The starting design is an antibody Fv that sits against a largely helical, acidic surface of its target, a carrier domain-containing protein. All structures and binding effects described here are computed, and none has been measured.

Target sequence: MTNEEKIAILEEMLELENGTLSEATELLAIEEYDSMAKLSLIVTSDEEFGKKLSGEQIRTFKTVGDILSFWG

Starting design: VH: EVQLVQSGAEVKKPGESLKISCKGSGYSLTLQTIGWVRQMPGKGLEWMGIINIEVSLIRYSPSFQGQVTISADKSITTAYLQWSSLKASDTAMYYCARPSEESHELGGYWGQGTLVTVSS VL: DIVMTQTPLSSPVTLGQPASISCRSSQSLTDRVGNRRLSWLQQRPGQPPRLLIYKASNRASGVPDRFSGSGAGTDFTLKISRVEAEDVGVYYCMQSTTVLRTFGGGTKVEIK

Modelled complex:
């Protein structure tokens, strides 16, 4: 799965328009990235990528690119 | 092979509190998502809410927001569903469910159910 | 919420004959990478639900091959090619494009 496809999944999850996010986008700058979005991220990480996302890992993420790197 | 074991059937009166449980075994629940589902007598299935046990992040269905509390204790791999004041309309079967490793679908595995009866 | 509509509400079927259950969603269940996020569950009398089909057409382990799922977009079908007595129960579709899943209203399959 390409990084463009991964970004599109994240945009859909956050209900953002296509092309809103980039790898460099800081998560703190995304108002939609709240506690509900983090639960959605955990669910999506398992369902789409088969990866169990921990609370410690979520806390380390600073950019969209960090999420994409976790998804691999 | 991973089981969800729910607490036993409950008979309660309106106004009483109740907390029922869903315990996982044979699976690491530090990262597990658990959902609660209500089935009223003779009715269909309805999602009540979803929790990740490890971080206690919760999403409620709008119709259940403020009506119940979902919580977890990760030290014993257990999710909870609780009411502060039961109503007769809370009489239902309550299921917990989790993803399976095969499908990754919430609803891949189900607990046995907890029957809650609320009557005067 | 995404609305899931099942038809028929009840499907009385002669043993050995086929059954077909329809599920329609208020919006497309195809995600941006092409997965069809629709599952079918079976609930036998007195039992918890059981996953039959996930991602529209994948049978879960232990599900007989007489069960098949198909469809795309907003329209999905569960077929039972030859109904057996053990197939009696209520069948639910469920969408998983959102964290808060939604169920269809259910279809009761019974032997006539």

Residues are numbered sequentially along each chain, not by an antibody convention. The heavy chain's CDR-H2 loop covers the target helix from Ser35 to Ile42, with light Val99 alongside at target Ser40. Heavy Tyr27, Leu31 and Glu54 meet the target loop from Lys52 to Gly55, and heavy His104 hydrogen-bonds to target Asp46. Light Arg32, Arg37 and Arg101 form salt bridges with target glutamates, while heavy Glu105 and light Asp31 lie near target Glu47 and Glu48, respectively. Each trial compares one mutation with the parent, the best design up to that point.

## Trial 1: heavy Ile58

Changing heavy isoleucine 58 to threonine leaves predicted affinity about the same, and the parent is kept. This CDR-H2 isoleucine only grazes target Leu39, and threonine is similarly peripheral to Met36 and Leu39, so neither appears to contribute much.

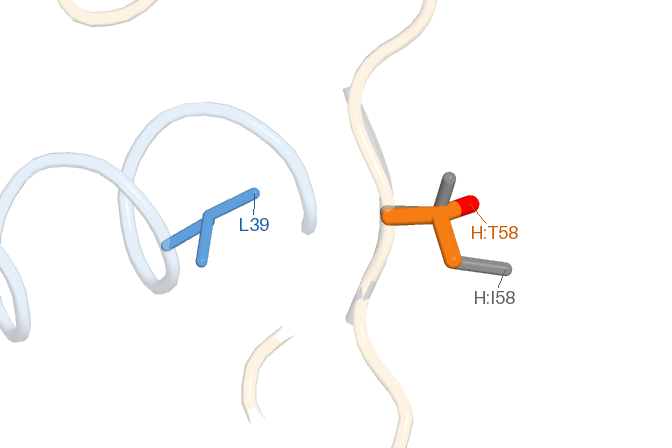
Heavy isoleucine 58 to threonine near target Leu39, with the old side chain in gray, the new one in orange and the target in blue. Here and below, any dashes link polar atoms that lie close in one sampled model; only those that persist from model to model count as bonds in the text.

## Trial 2: heavy Asn52

With heavy asparagine 52 mutated to tryptophan, the design is expected to be a weaker binder and is set aside. Asparagine rests against target Ile42, whereas the variant has no reliably modelled binding position. The indole ring may be too large for the space beside the helix.

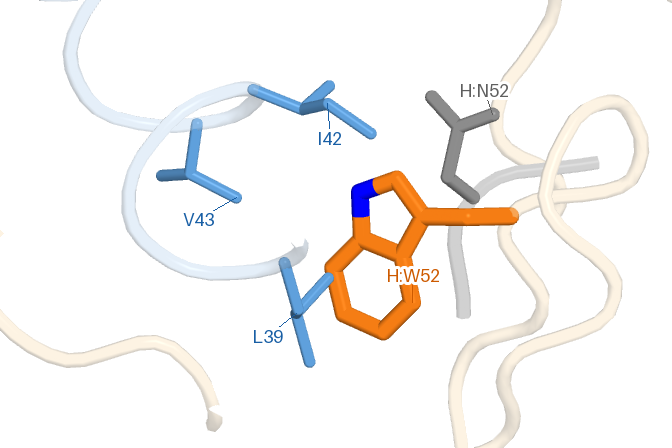
Heavy asparagine 52 to tryptophan, with target Leu39, Ile42 and Val43.

## Trial 3: light Val99

Light valine 99 to lysine is computed to be strongly unfavorable, so valine stays. In the parent, this CDR-L3 residue lies against target Ser40, but the variant's contacts are uncertain. Although the target is acidic overall, this patch is uncharged, and burying a charge there is probably costly.

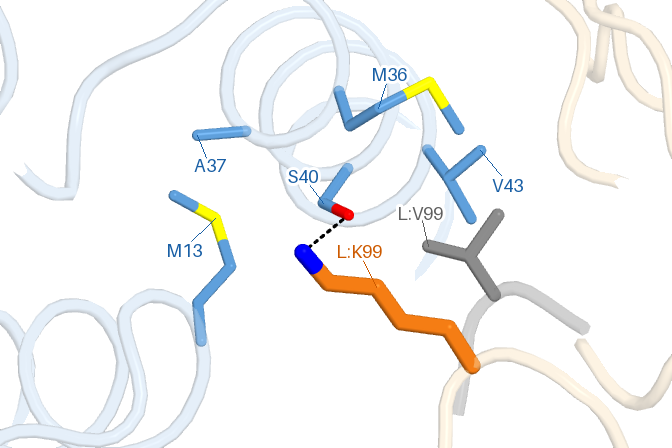
Light valine 99 to lysine, with target Met13, Met36, Ala37, Ser40 and Val43.

## Trial 4: heavy Glu54

Mutating heavy glutamate 54 to glutamine gives lower predicted affinity, and the parent stands. Glutamate touches target Ser54 and hydrogen-bonds to the backbone of Gly55. The variant cannot be placed with confidence, but since glutamine is nearly the same size, the result suggests that the negatively charged carboxylate matters.

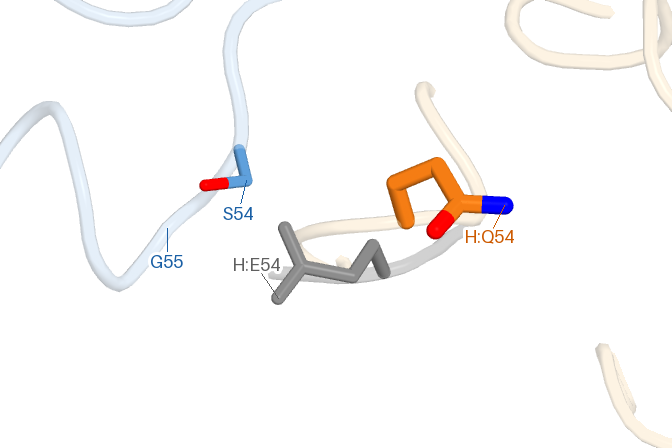
Heavy glutamate 54 to glutamine beside target Ser54 and Gly55.

## Trial 5: heavy His104

The heavy histidine 104 to glutamine variant is expected to be a much weaker binder and is dropped. The CDR-H3 histidine both presses against target Asp46 and hydrogen-bonds to it. No dependable arrangement emerges for glutamine, which can also donate hydrogen bonds but may not reproduce the fit of the flat ring.

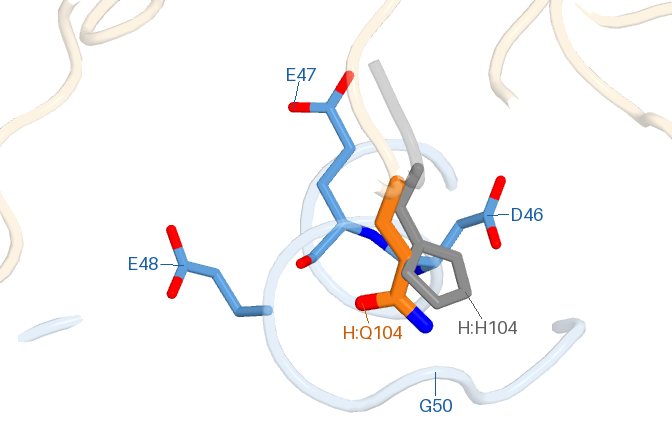
Heavy histidine 104 to glutamine, with target Asp46, Glu47, Glu48 and Gly50.

## Trial 6: heavy His104

For heavy histidine 104 to lysine, predicted affinity is far lower, and histidine is retained. Lysine could in principle replace the hydrogen bond to target Asp46 with a salt bridge, yet the modelled complex is too uncertain to show one. Together with the glutamine result, this suggests that histidine's shape and bonding geometry matter more than a positive charge.

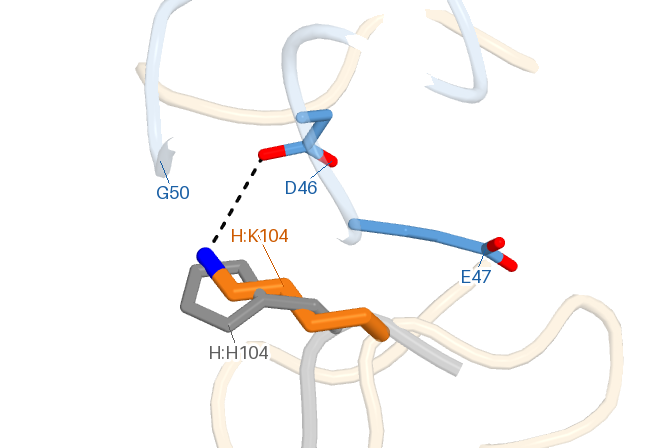
Heavy histidine 104 to lysine, with target Asp46, Glu47 and Gly50.

## Trial 7: heavy Tyr27

Heavy tyrosine 27 to aspartate is computed to be roughly neutral and is not carried forward. The CDR-H1 tyrosine hydrogen-bonds to target Lys52, while the shorter aspartate makes no lasting contact despite its complementary charge. Elsewhere, heavy Glu54 loses its bond to target Gly55, and heavy Thr33 gains contact with target Val43. These changes may offset one another, or the tyrosine's bond may simply add little.

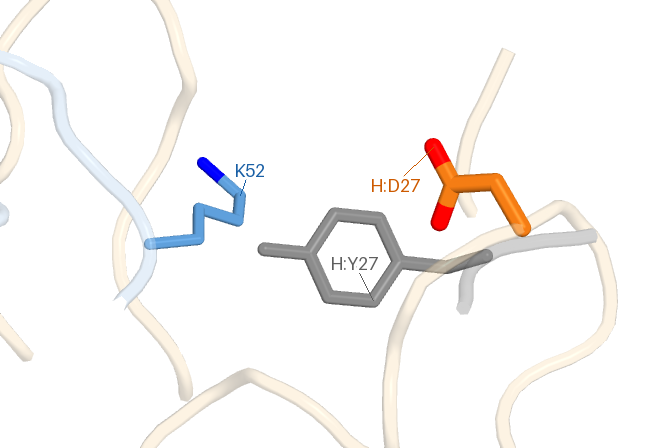
Heavy tyrosine 27 to aspartate, with target Lys52.

## Trial 8: light Val99

When light valine 99 is changed to tyrosine, predicted affinity falls sharply, and the parent is kept. Valine's contact with target Ser40 gives way to a poorly defined complex. A plausible explanation is that the bulky aromatic ring cannot fit against the helix.

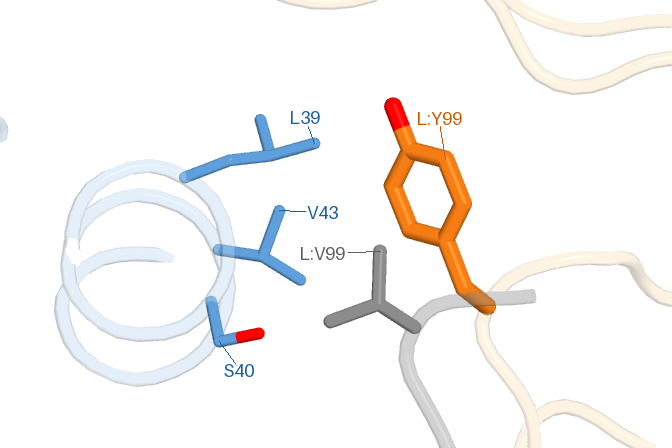
Light valine 99 to tyrosine, with target Leu39, Ser40 and Val43.

## Trial 9: light Val99

Light valine 99 to isoleucine yields a design expected to be a stronger binder, which becomes the parent. Where valine reaches only target Ser40, isoleucine also meets Leu39 and Val43. It keeps valine's branched, nonpolar character and adds one carbon, apparently enough to reach these hydrophobic neighbors without crowding them.

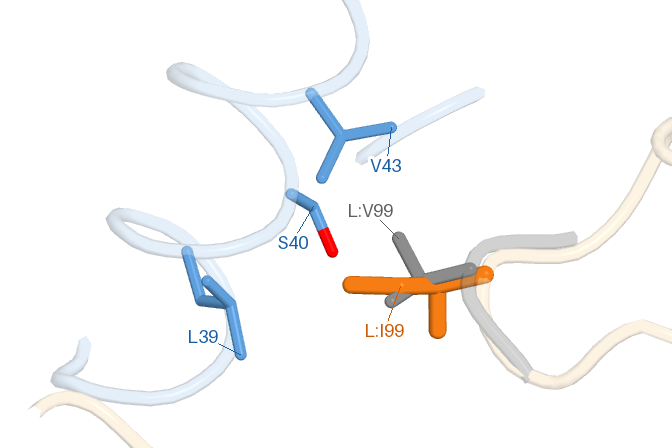
Light valine 99 to isoleucine, with target Leu39, Ser40 and Val43.

## Trial 10: light Arg37

Light arginine 37 to glutamate is computed to be highly unfavorable and is discarded. In the parent, this CDR-L1 arginine lies along target Glu47 and forms a salt bridge with it. The variant's placement is unreliable, but reversing the charge so close to target Glu47 and Glu48 probably turns attraction into repulsion.

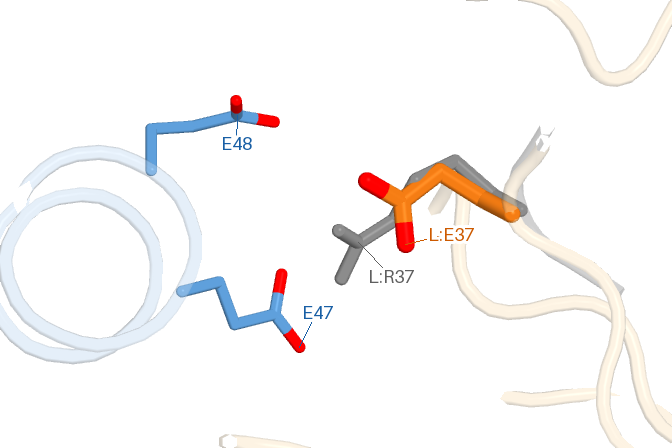
Light arginine 37 to glutamate, overlaid on the parent's pose, with target Glu47 and Glu48.

## Trial 11: light Ile99

With light isoleucine 99 mutated to proline, predicted affinity is much lower, so isoleucine remains. The parent's contacts with target Leu39, Ser40 and Val43 have no trustworthy counterpart in the variant. Proline has less reach and restricts the backbone, so it may both give up that packing and distort CDR-L3.

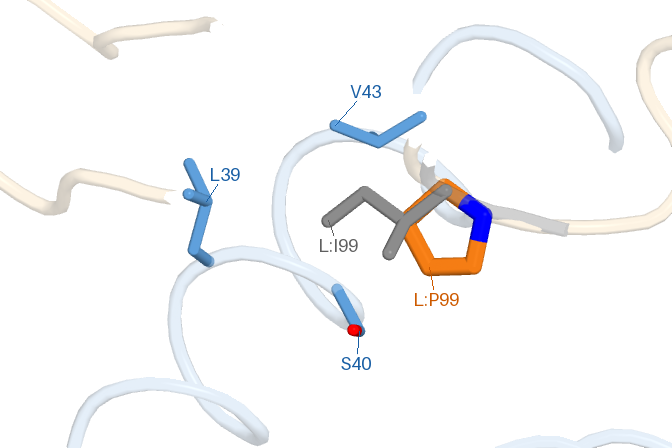
Light isoleucine 99 to proline, overlaid on the parent's pose, with target Leu39, Ser40 and Val43.

## Trial 12: heavy Glu54

Changing heavy glutamate 54 to aspartate gives higher predicted affinity, and this variant is the new parent. Aspartate no longer leans on target Ser54 but preserves the hydrogen bond to the Gly55 backbone, and heavy His104 gains contact with target Gly50. Unlike glutamine, aspartate keeps the carboxylate, and its shorter side chain may hold the bond with less loss of flexibility.

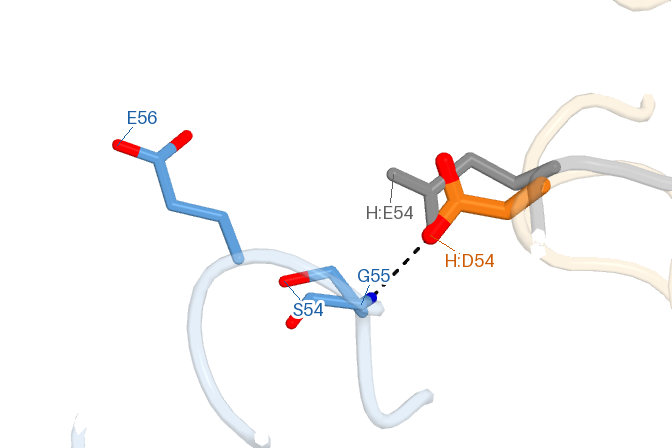
Heavy glutamate 54 to aspartate, with target Ser54, Gly55 and Glu56.

## Trial 13: light Val33

The light valine 33 to tryptophan variant is expected to be a far weaker binder and is not kept. Tryptophan retains valine's contacts with target Met1 and Ile9, adds Glu5 and hydrogen-bonds to Glu48, while heavy His104 loses target Gly50. These contacts do not readily explain so large a penalty, although the ring may strain the fit elsewhere.

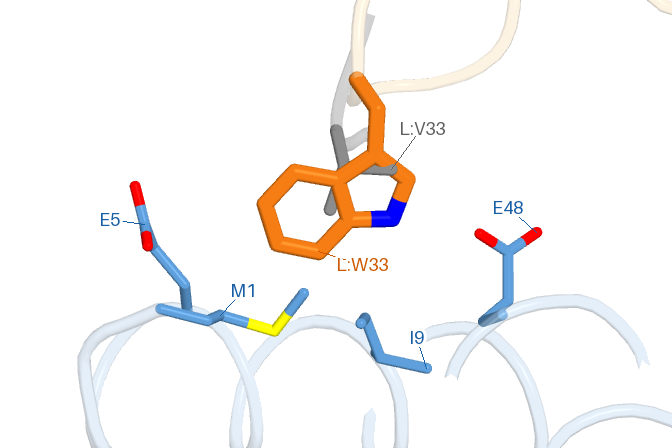
Light valine 33 to tryptophan, with target Met1, Glu5, Ile9 and Glu48.

## Trial 14: heavy Glu105

Heavy glutamate 105 to isoleucine is computed to be favorable and is carried into the parent. Glutamate holds a negative charge close to target Glu47, whereas isoleucine packs against that residue. The backbone of heavy Leu106 gains a hydrogen bond to target Glu47, and heavy Val55 now meets target Ile42.

In exchange, light Arg37 loses its salt bridge to target Glu47, heavy Leu57 leaves target Lys38, and light Asp31 comes near the like-charged target Glu12. Relief of the repulsion at Glu47, together with the new contacts, appears to outweigh these costs.

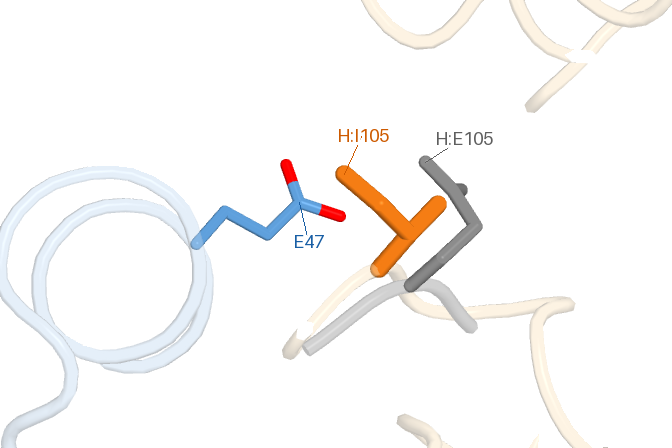
Heavy glutamate 105 to isoleucine beside target Glu47.

## Trial 15: light Asp31

After mutation of light aspartate 31 to methionine, predicted affinity is essentially unchanged, and the parent stands. Aspartate sits near the negative charges of target Glu12 and Glu48, while methionine rests on Ile9 and Glu48. The exchange looks helpful chemically, and the contacts do not explain why it brings no clear gain.

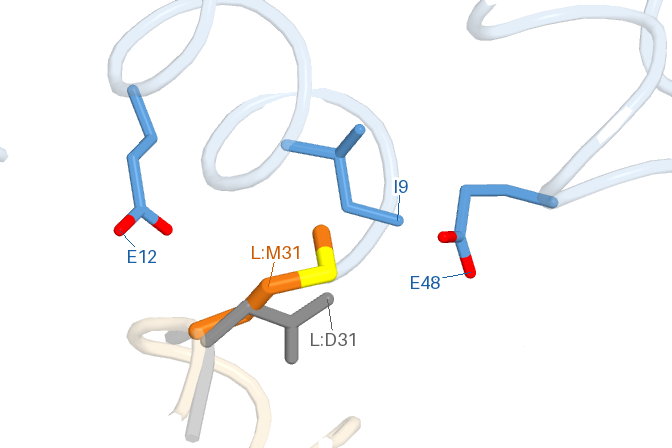
Light aspartate 31 to methionine, with target Ile9, Glu12 and Glu48.

## Trial 16: light Thr97

The light threonine 97 to tyrosine variant is expected to bind about as well as the parent and is not adopted. The CDR-L3 threonine has no persistent target contact, whereas tyrosine lies against target Glu12 and hydrogen-bonds to it. Light Arg37 regains its salt bridge with target Glu47, but heavy Val55 loses target Ile42, so the gains and the loss may cancel.

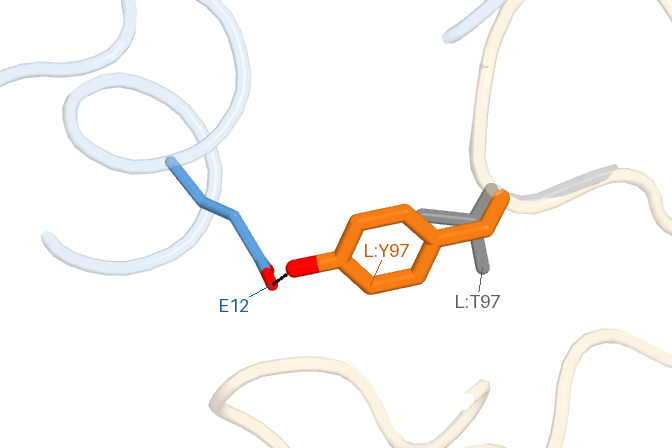
Light threonine 97 to tyrosine beside target Glu12.

## The final design

The best design is the one from trial 14, which combines light valine 99 to isoleucine, heavy glutamate 54 to aspartate and heavy glutamate 105 to isoleucine. It is expected to be a much stronger binder than the starting design, and its interface is modelled with confidence.

Final design: VH: EVQLVQSGAEVKKPGESLKISCKGSGYSLTLQTIGWVRQMPGKGLEWMGIINIDVSLIRYSPSFQGQVTISADKSITTAYLQWSSLKASDTAMYYCARPSEESHILGGYWGQGTLVTVSS VL: DIVMTQTPLSSPVTLGQPASISCRSSQSLTDRVGNRRLSWLQQRPGQPPRLLIYKASNRASGVPDRFSGSGAGTDFTLKISRVEAEDVGVYYCMQSTTILRTFGGGTKVEIK

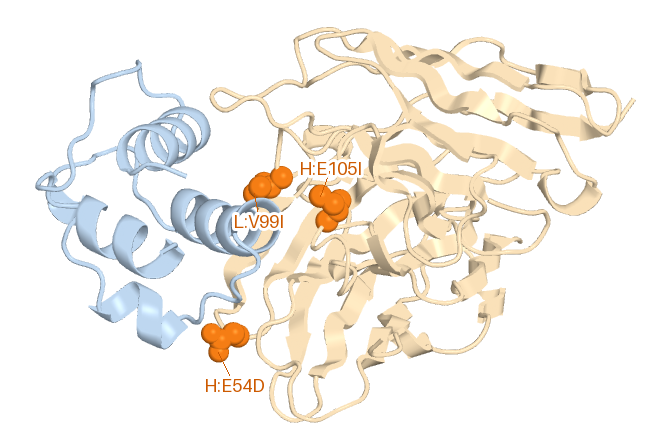
The whole final complex, with the target in pale blue, the binder in pale orange and the side chains that differ from the start as orange spheres.

## What the target wants from a binder

On the target helix bearing Leu39, Ser40, Ile42 and Val43, the predictions favor moderately sized, mostly nonpolar side chains. Isoleucine is preferred to valine at light 99, with heavy Ile50, Val55 and Leu57 covering the same helix, and asparagine is preferred to tryptophan at heavy 52. Among the polar contacts, they favor histidine at heavy 104 against target Asp46 and a short carboxylate at heavy 54 against the backbone of target Gly55.

Around target Glu47 and Glu48, the favored arrangement pairs a nonpolar residue at heavy 105 with positive charges from the light chain. In the final model, light Arg37 and Lys55 form salt bridges with target Glu48, and light Arg101 with target Glu47, although of these light residues only Arg37 is tested.

The predictions argue against glutamate at light 37 or heavy 105, large aromatic rings at heavy 52, light 33 or light 99, and lysine or proline at light 99. Heavy 27 and 58 and light 31 and 97 tolerate the mutations tried without clear benefit. Extra contacts alone do not ensure higher predicted affinity, which appears to depend more on matching size and charge to each site.